# Design review of a nanobody against a Saccharolobus sugar phosphate isomerase/epimerase family protein

A phenylalanine lay at the center of the binding site, on a β-strand flanked by a leucine-rich helix. The target was a sugar phosphate isomerase/epimerase family protein from Saccharolobus, possibly just one domain of it, and the binder was a nanobody. All effects on binding were estimated from modeled structures, and neither the structures nor the effects were tested experimentally.

Target sequence: METHDSLAKKDNLIKLINRLGENVGFVYDPVNIIFAGNSHEEVYPLISKRILQVHVKDFINRDNKREFVEPGKGIVPLEKIIGDLKNDNYGYYISVEW

Starting nanobody: QVQLQESGGGLVQAGGSLRLSCAASRSIDNAKKLNWYRQPPGMQRELVATIRRSGDITYADSVKGRFTISRDRARNTVYLQMNSLKPEDTGVYYCNALILVEEFGLGIFYWGQGTQVTVSS

A model of the two together, with the target as the first chain:
């Protein structure tokens, strides 16, 4: 269930994106999206046409800390993310880190 | 939103020097990276020089020792001093800033419009 603060945050993201000119691209880092309290499903559709770099990382929650792990072994929905990139014919830079 | 405007390009003979400027419409002190890229005729855009927020600077091997990136925080301006120019340095030079929007976890690349540098032999 979306809260009032969640709806306001989504509106602010849309306003930011709508104000950006054509000479702007995005670095999409799903880990940073999650760490900021957002999801791939909330953010990706808004920026997908303008992504110029993708960073692939993964993590788990252990002892109230986030621990980076081998991609595919954590909680980042990488299959969905890579699938969406493929469906959109993403052809720019992808960086894999662990 | 940040707007970047390059200037200082032009025609110069090999061995000459040019200084490119990139003026930002507002403060870029919080940029994670400030970059110069170039696009040679018929080629892909390539990274030339970077200043990171930490102050660390790196250069492409092809320009190391000849080019110097710097910034003037008071003027919101990034510079590229280009010495000992070669015909191979010909291209459109672009200023670029990577700014993180922490609230959303997004990185935004802001690009300038570019300035032409032509080095004749």
């Amino acid at each position: 269930m979306e809260t009032h603060d969640s709806l306001a945050k989504k509106d602010n993201l849309i306003k930011l994106i709508n104000r950006l000119g054509e000479n702007v691209g995005f670095v999409y880092d799903p880990v940073n999206i999650i760490f900021a309290g957002n999801s791939h499903e909330e953010v990706y559709p808004l920026i997908s046409k303008r992504i110029l770099q993708v960073h692939v990382k993964d993590f788990i929650n252990r002892d109230n800390k986030r621990e980076f792990v081998e991609p595919g072994k954590g909680i980042v929905p990488l299959e969905k993310i890579i699938g969406d990139l493929k469906n959109d014919n993403y052809g720019y830079y992808i960086s894999v880190e662990w | 939103q940040v707007q970047l405007q390059e200037s200082g390009g032009g025609l110069v003979q090999a061995g000459g020097s040019l200084r490119l400027s990139c003026a930002a419409s507002r403060s870029i002190d919080n940029a994670k990276k400030l970059n110069w890229y170039r696009q040679p005729p018929g080629m892909q855009r390539e990274l030339v020089a970077t200043i990171r927020r930490s102050g660390d600077i790196t250069y492409a091997d092809s320009v190391k020792g000849r080019f110097t990136i710097s910034r003037d925080r008071a003027r919101n301006t990034v510079y590229l001093q280009m010495n000992s120019l070669k015909p191979e340095d010909t291209g459109v030079y672009y200023c670029n800033a990577l700014i993180l929007v922490e609230e959303f976890g997004l990185g935004i690349f802001y690009w300038g419009q570019g300035t032409q540098v032509t080095v004749s032999s």

Residues were numbered sequentially along each chain, without an antibody numbering scheme, and every substitution was in the binder. In the starting model, the binder's CDR3 loop and adjoining framework ran alongside the target strand, with Gly107, Phe109 and Trp111 forming backbone hydrogen bonds to target Val27, Gly25 and Asn23, respectively. Binder Phe104, Leu106 and Ile108 covered a largely hydrophobic surface that included target Leu13, Leu16, Leu20 and the central Phe26.

1. The first variant combined Lys33Glu/Leu100Phe/Gly107Gln. Lys33 in CDR1 and Leu100 in CDR3 had no steady target contact, while Gly107 paired with target Val27 through its backbone. The combination was predicted to improve binding and was carried forward. Gln107 kept the pairing and added packing against Val27, Phe100 reached target Asn32, and Glu33 found no steady partner. The added packing may have helped, but no single substitution could be credited.

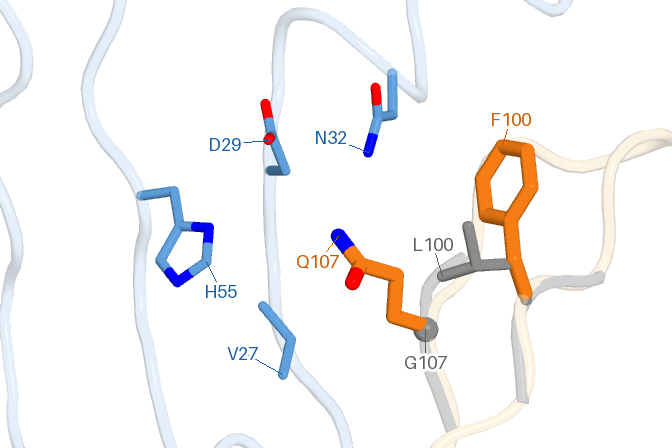
Gly107Gln and Leu100Phe, with old side chains in gray and new ones in orange, near target Val27, Asp29, Asn32 and His55 in blue. These views use one predicted model apiece and draw its polar contacts as dashes; the text counts only contacts that most of the models share.

2. Gln107Ile replaced the glutamine that paired with and lay against target Val27. This was expected to hurt, so glutamine stayed. Isoleucine preserved both contacts, but binder Gln1 and Gly112 lost hydrogen bonds to the target. A hydrophobic side chain that branches beside the backbone may have suited this partly polar spot less well.

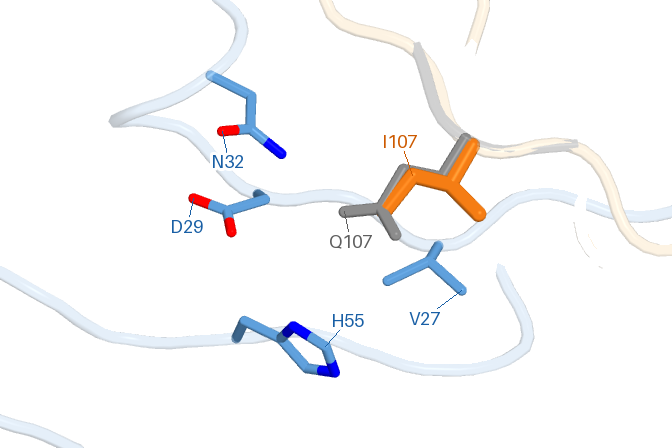
Gln107Ile beside target Val27, Asp29, Asn32 and His55.

3. Gln107Asn shortened the side chain resting on target Val27 by one carbon while keeping its amide. The substitution was predicted to impair binding. The Val27 contacts survived, and binder Gln1 lost a hydrogen bond to the backbone of target Leu20. Glutamine's reach may have mattered, though the local contacts did not explain the difference.

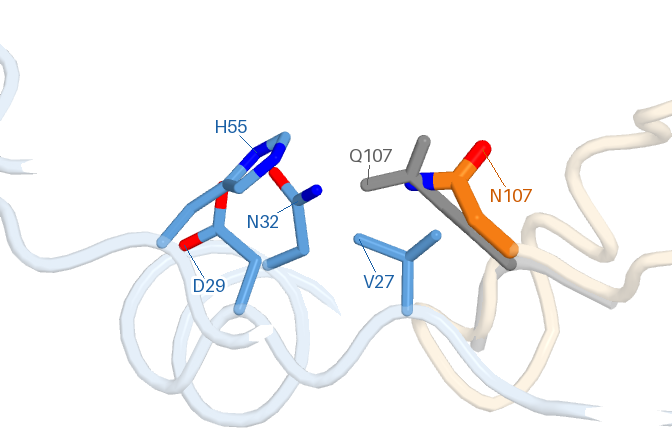
Gln107Asn with target Val27, Asp29, Asn32 and His55.

4. Val101Thr/Glu103Pro/Leu106Asn altered residues that had, in order, grazed target Leu16, made a backbone hydrogen bond to Lys9 and rested on Phe26. Together they were expected to hurt severely, and the binder could no longer be placed reliably. A polar asparagine against Phe26 or a proline restricting the loop could each have contributed.

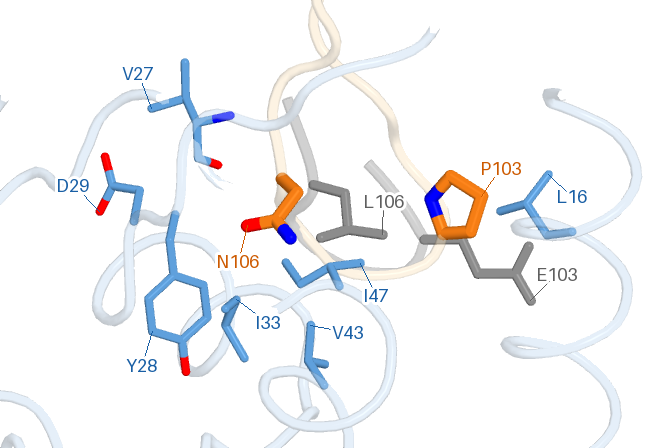
Leu106Asn and Glu103Pro near target Leu16, Val27, Ile33, Val43 and Ile47.

5. In Gly105Met/Leu106Val/Phe109Trp, the original glycine had only brushed the region around target Asn32, while Leu106 met Phe26 and Phe109 covered Gly25, Val27, Leu52 and Gln53. This variant was predicted to impair binding greatly. Its binding geometry was uncertain, leaving lost reach at 106 and added bulk at 105 or 109 as unresolved possibilities.

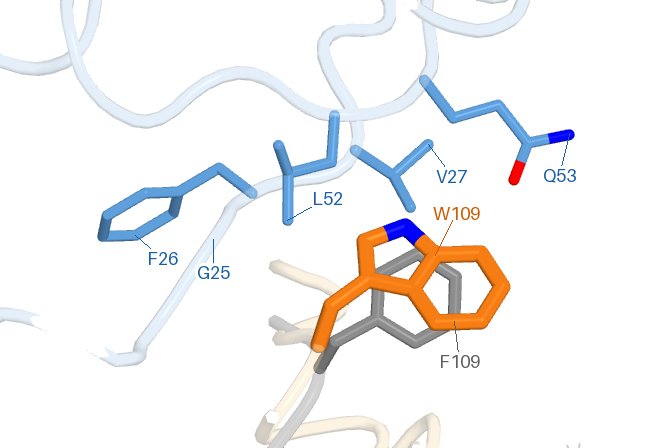
Phe109Trp beside target Gly25, Phe26, Val27, Leu52 and Gln53.

6. Phe109Asp put a short, charged side chain in place of the ring over target Gly25, Val27, Leu52 and Gln53. The change was expected to hurt badly. The backbone bond to Gly25 remained, but the packing disappeared and binder Trp111 lost its hold on target Asn23. Strand pairing apparently needed the support of a nonpolar side chain here.

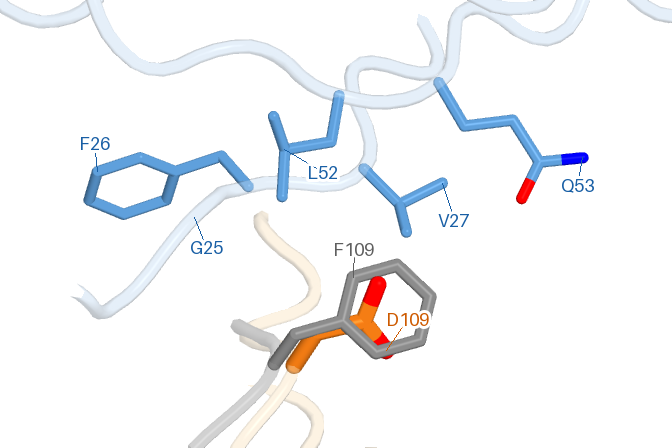
Phe109Asp with target Gly25, Phe26, Val27, Leu52 and Gln53.

7. Phe104Leu/Gly105Lys/Phe109Leu changed the ring lying on target Lys9, Asn12, Leu13 and Leu16, the glycine near Asn32, and the ring over Gly25. Predicted binding was about unchanged, and the variant was not adopted. Leu104 packed only against target Leu16, and Leu109 kept Gly25 and Leu52, while Lys105 gained Asn32, Phe35 and Ala36. Gains at 105 may have offset losses at the smaller leucines.

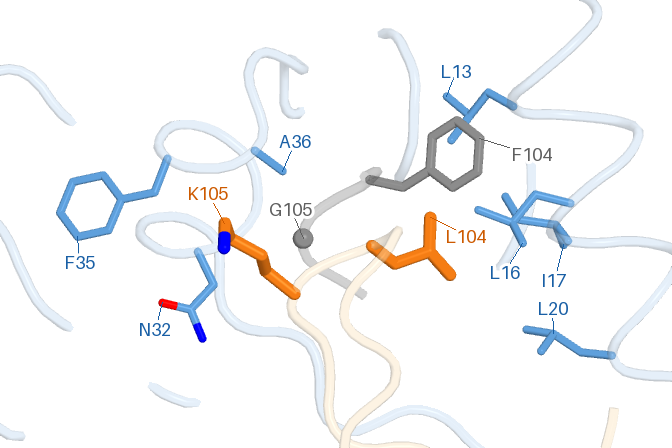
Phe104Leu and Gly105Lys near target Leu13, Leu16, Asn32, Phe35 and Ala36.

8. Phe109Tyr added a hydroxyl to the ring that reached target Leu52 and Gln53. It was expected to make little difference, and phenylalanine was retained. Tyrosine still covered target Gly25 and Val27 but exchanged packing on Leu52 and Gln53 for a hydrogen bond to Gln53, apparently an even trade.

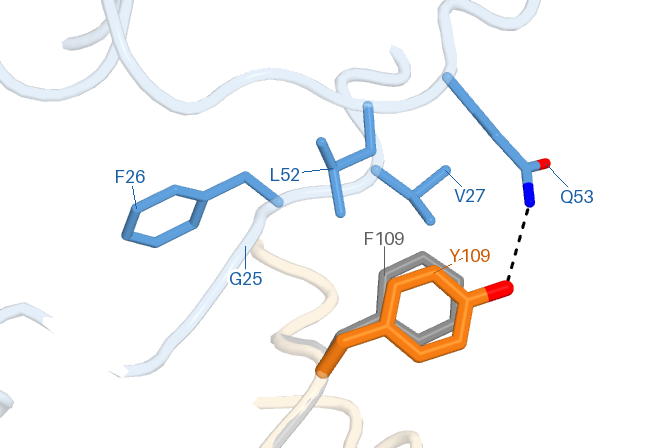
Phe109Tyr beside target Gly25, Val27, Leu52 and Gln53.

9. Phe104Pro replaced the residue that lay along the target helix and made a backbone hydrogen bond to Asn38. Proline was predicted to improve binding and joined the best design so far. It kept contact with target Asn12, Leu13 and Leu16, and binder Leu106 now reached Leu16 too. New hydrogen bonds linked binder Glu33 to target Gln53 and the backbone of binder Arg45 to target Tyr92. Proline restricts backbone rotation and may have held the loop in a favorable shape.

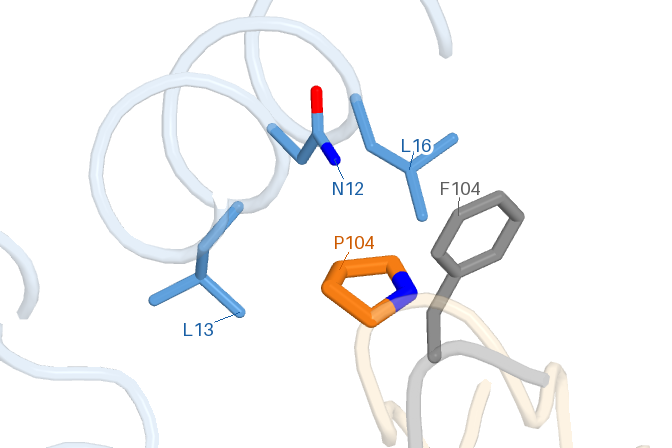
Phe104Pro near target Asn12, Leu13 and Leu16, with the old binder laid onto the new pose.

10. Before Glu103Asp/Leu106Phe/Phe109Val, the glutamate skimmed target Leu16, the leucine lay on Leu13 and Leu16, and the phenylalanine spanned the strand, Leu52 and Gln53. The set was expected to hurt substantially. Phe106 made broad hydrophobic contacts, including target Ile17, Phe26 and Ile47, but the binder shifted and Val109 kept only its backbone bond. Either bulk at 106 or lost packing at 109 could have unsettled the fit.

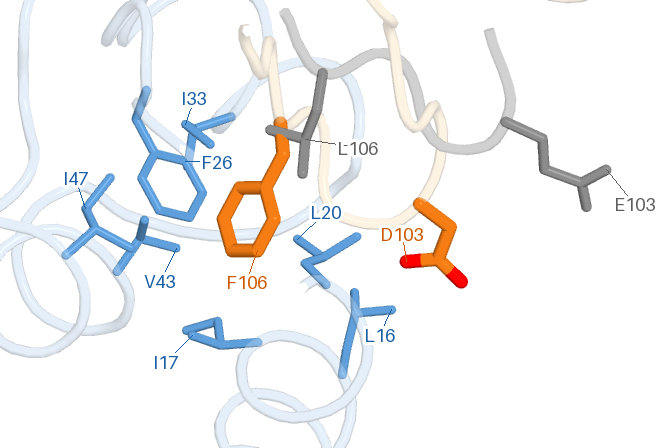
Leu106Phe and Glu103Asp among target Leu16, Ile17, Phe26, Ile33, Val43 and Ile47.

11. Glu103Met made a residue at the fringe of target Leu16 hydrophobic. It was predicted to impair binding sharply. Methionine settled against target Leu16 and Leu20, while binder Pro104 and Leu106 both lost Leu16. The new side chain seemed to compete with its neighbors for a surface they already covered.

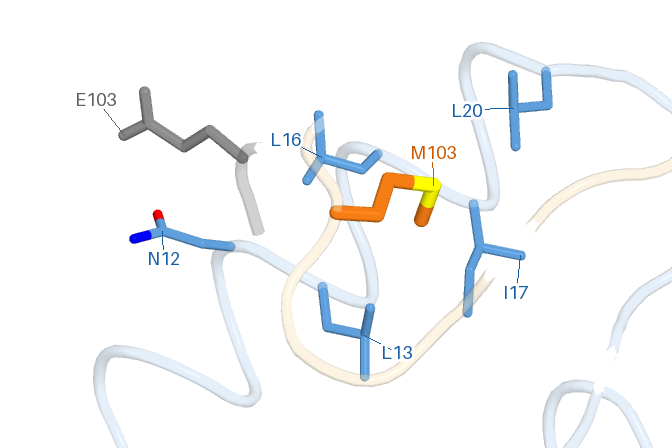
Glu103Met beside target Asn12, Leu13, Leu16, Ile17 and Leu20.

12. Glu33Lys/Gln107Glu/Phe109Trp replaced a hydrogen-bond partner of target Gln53 and two residues resting on Val27. This variant was expected to hurt. The binder moved, Lys33 had no steady contact, and Glu107 stayed on Val27. Trp109 hydrogen-bonded to Gln53 but packed only against target Gly25. The effects of the altered charges and the larger ring could not be separated.

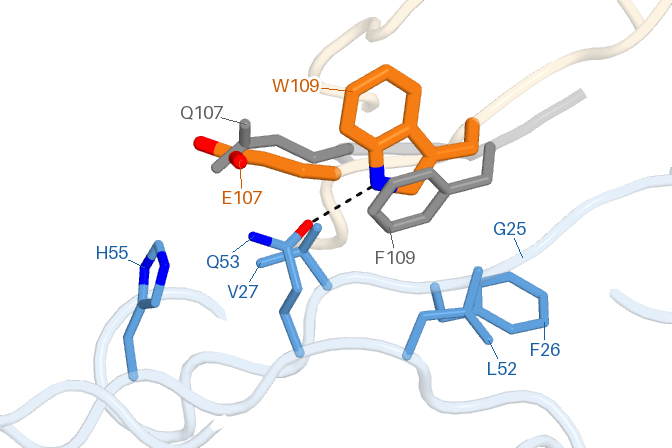
Phe109Trp and Gln107Glu with target Gly25, Val27, Leu52, Gln53 and His55.

13. Gly105Arg added a long, charged side chain where glycine had scarcely met target Asn32. The substitution was expected to help, and this variant became the best design so far. Arg105 packed against Asn32, although binder Ile108 lost contact with target Phe26. No salt bridge appeared, so the benefit more likely came from covering additional surface.

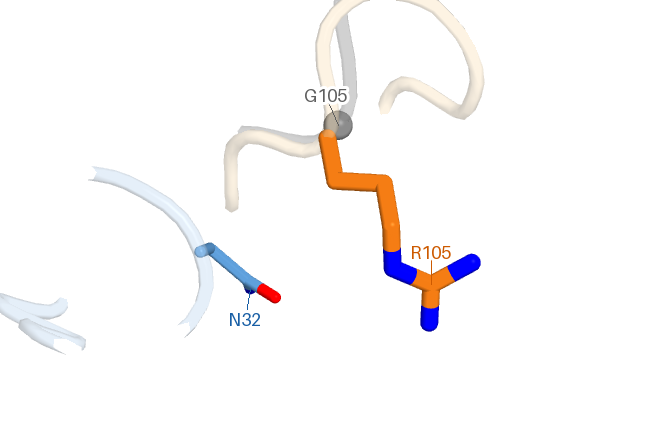
Gly105Arg beside target Asn32.

14. Ile108Leu moved the branch point of the side chain lying on target Leu20 and Val24. It was predicted to impair binding. Leucine kept both contacts and added target Phe26, but binder Leu106 lost Phe26 and Pro104 lost target Asn12. As with Glu103Met, one residue's gain may have come at its neighbors' expense.

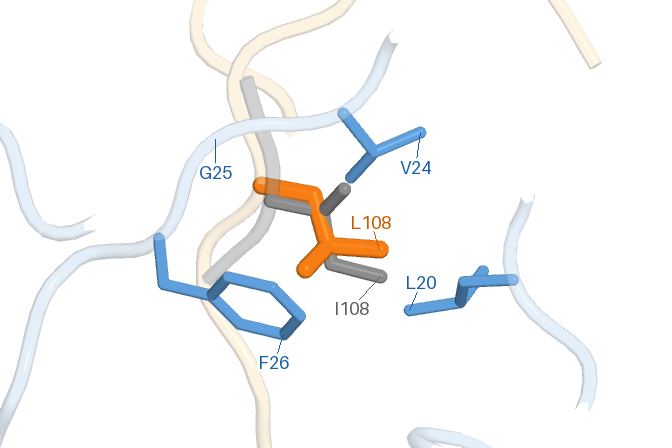
Ile108Leu with target Leu20, Val24, Gly25 and Phe26.

15. Pro104Ser/Arg105Leu/Phe109Thr changed the residues covering the target's leucine-rich helix, Asn32 and strand, respectively. The combination was expected to hurt greatly and gave no dependable model of the complex. A looser loop and the missing ring at 109 were plausible causes, but neither was isolated.

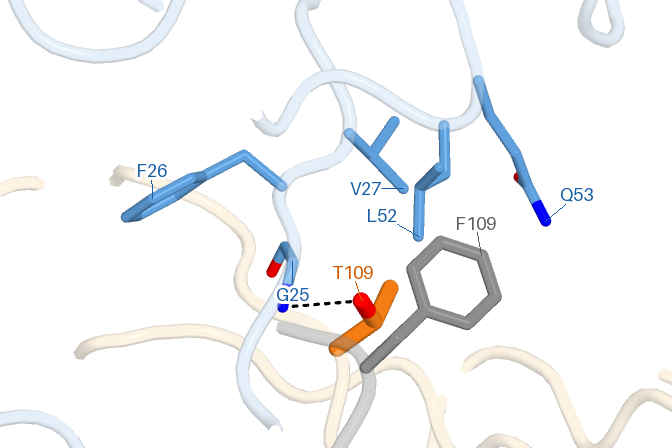
Phe109Thr near target Gly25, Phe26, Val27, Leu52 and Gln53.

16. Leu98His/Val101Lys/Phe109Ile replaced two residues packed against target Val27 and a valine just within reach of Leu16. These changes were predicted to impair binding severely. His98 only grazed target Val27 and Gln53, and Lys101 had no steady partner. Ile109 kept most of the ring's contacts, but both it and binder Glu33 lost Gln53. Weaker coverage around Val27 and Gln53 may have contributed.

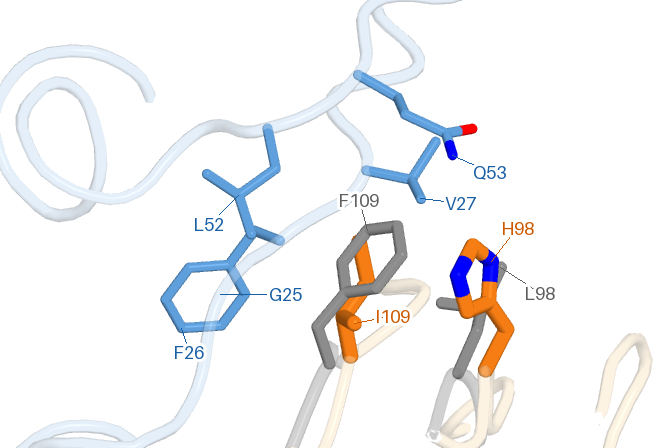
Phe109Ile and Leu98His beside target Gly25, Phe26, Val27, Leu52 and Gln53.

17. Gln107Arg introduced a longer, positive side chain at the position paired with target Val27. It was expected to hurt markedly. Yet arginine kept the Val27 contacts and added a salt bridge to target Asp29 and a hydrogen bond to His55. The contacts did not explain the result, although the cost of stripping water from a charge can exceed the benefit of pairing it.

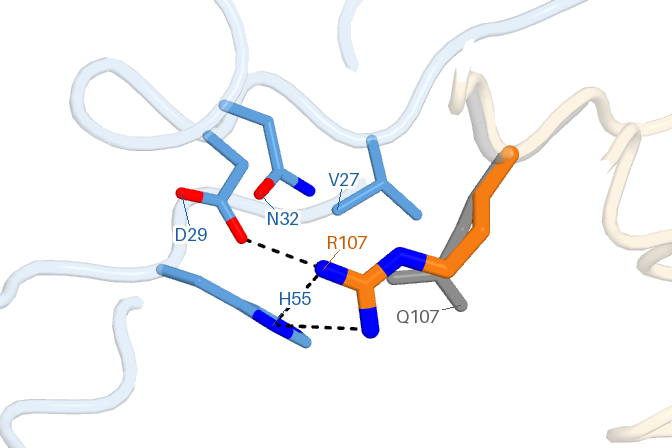
Gln107Arg with target Val27, Asp29, Asn32 and His55.

18. Gln107Lys exchanged the same glutamine on target Val27 for a flexible amine. Lysine was predicted to impair binding greatly, and no reliable binding arrangement emerged. Taken with arginine, this suggested that long, positive side chains were poorly suited to the position.

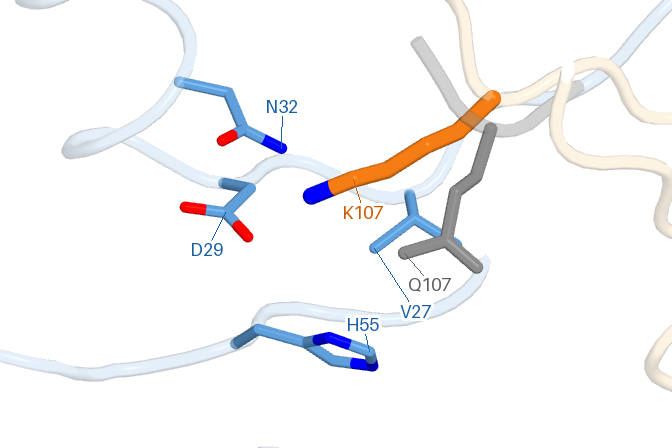
Gln107Lys near target Val27, Asp29, Asn32 and His55, with the variant laid onto the earlier design's pose.

Variant 13 was the best design overall, carrying Lys33Glu/Leu100Phe/Phe104Pro/Gly105Arg/Gly107Gln. It was predicted to bind far better than the starting nanobody, and its interface was modeled with confidence.

Final nanobody: QVQLQESGGGLVQAGGSLRLSCAASRSIDNAKELNWYRQPPGMQRELVATIRRSGDITYADSVKGRFTISRDRARNTVYLQMNSLKPEDTGVYYCNALIFVEEPRLQIFYWGQGTQVTVSS

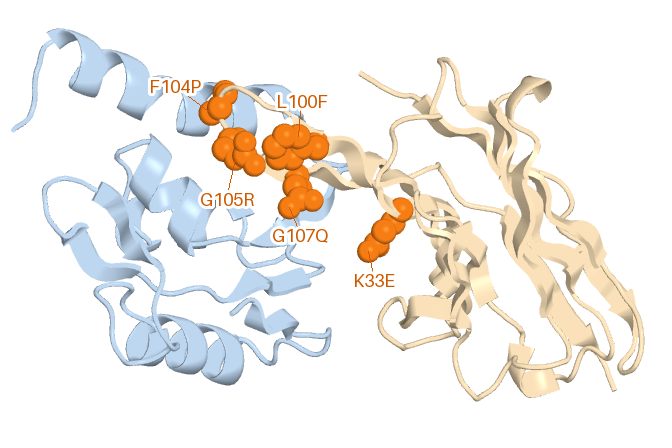
The whole final complex, with the target in pale blue, the binder in pale orange and the side chains that differ from the start as orange spheres.

The predictions favored a binder that paired its backbone at 107, 109 and 111 with target Val27, Gly25 and Asn23 and supported that pairing with closely fitted side chains. Binder position 107 did best with neutral glutamine, ahead of shorter, β-branched or positive alternatives. Position 109 suited phenylalanine or tyrosine, with leucine tolerated in one combination. Aspartate there was strongly disfavored, while tryptophan and β-branched residues appeared only in losing combinations and could not be judged alone.

Over the target's leucine-rich helix and Phe26, the models favored proline at binder position 104 and isoleucine at 108, alongside a leucine at 106 that was never varied alone. Arginine at 105 extended the interface onto target Asn32. The predictions argued against methionine at 103, leucine at 108 and positive charge at 107, and more generally against counting a new contact as a gain without checking what its neighbors lost.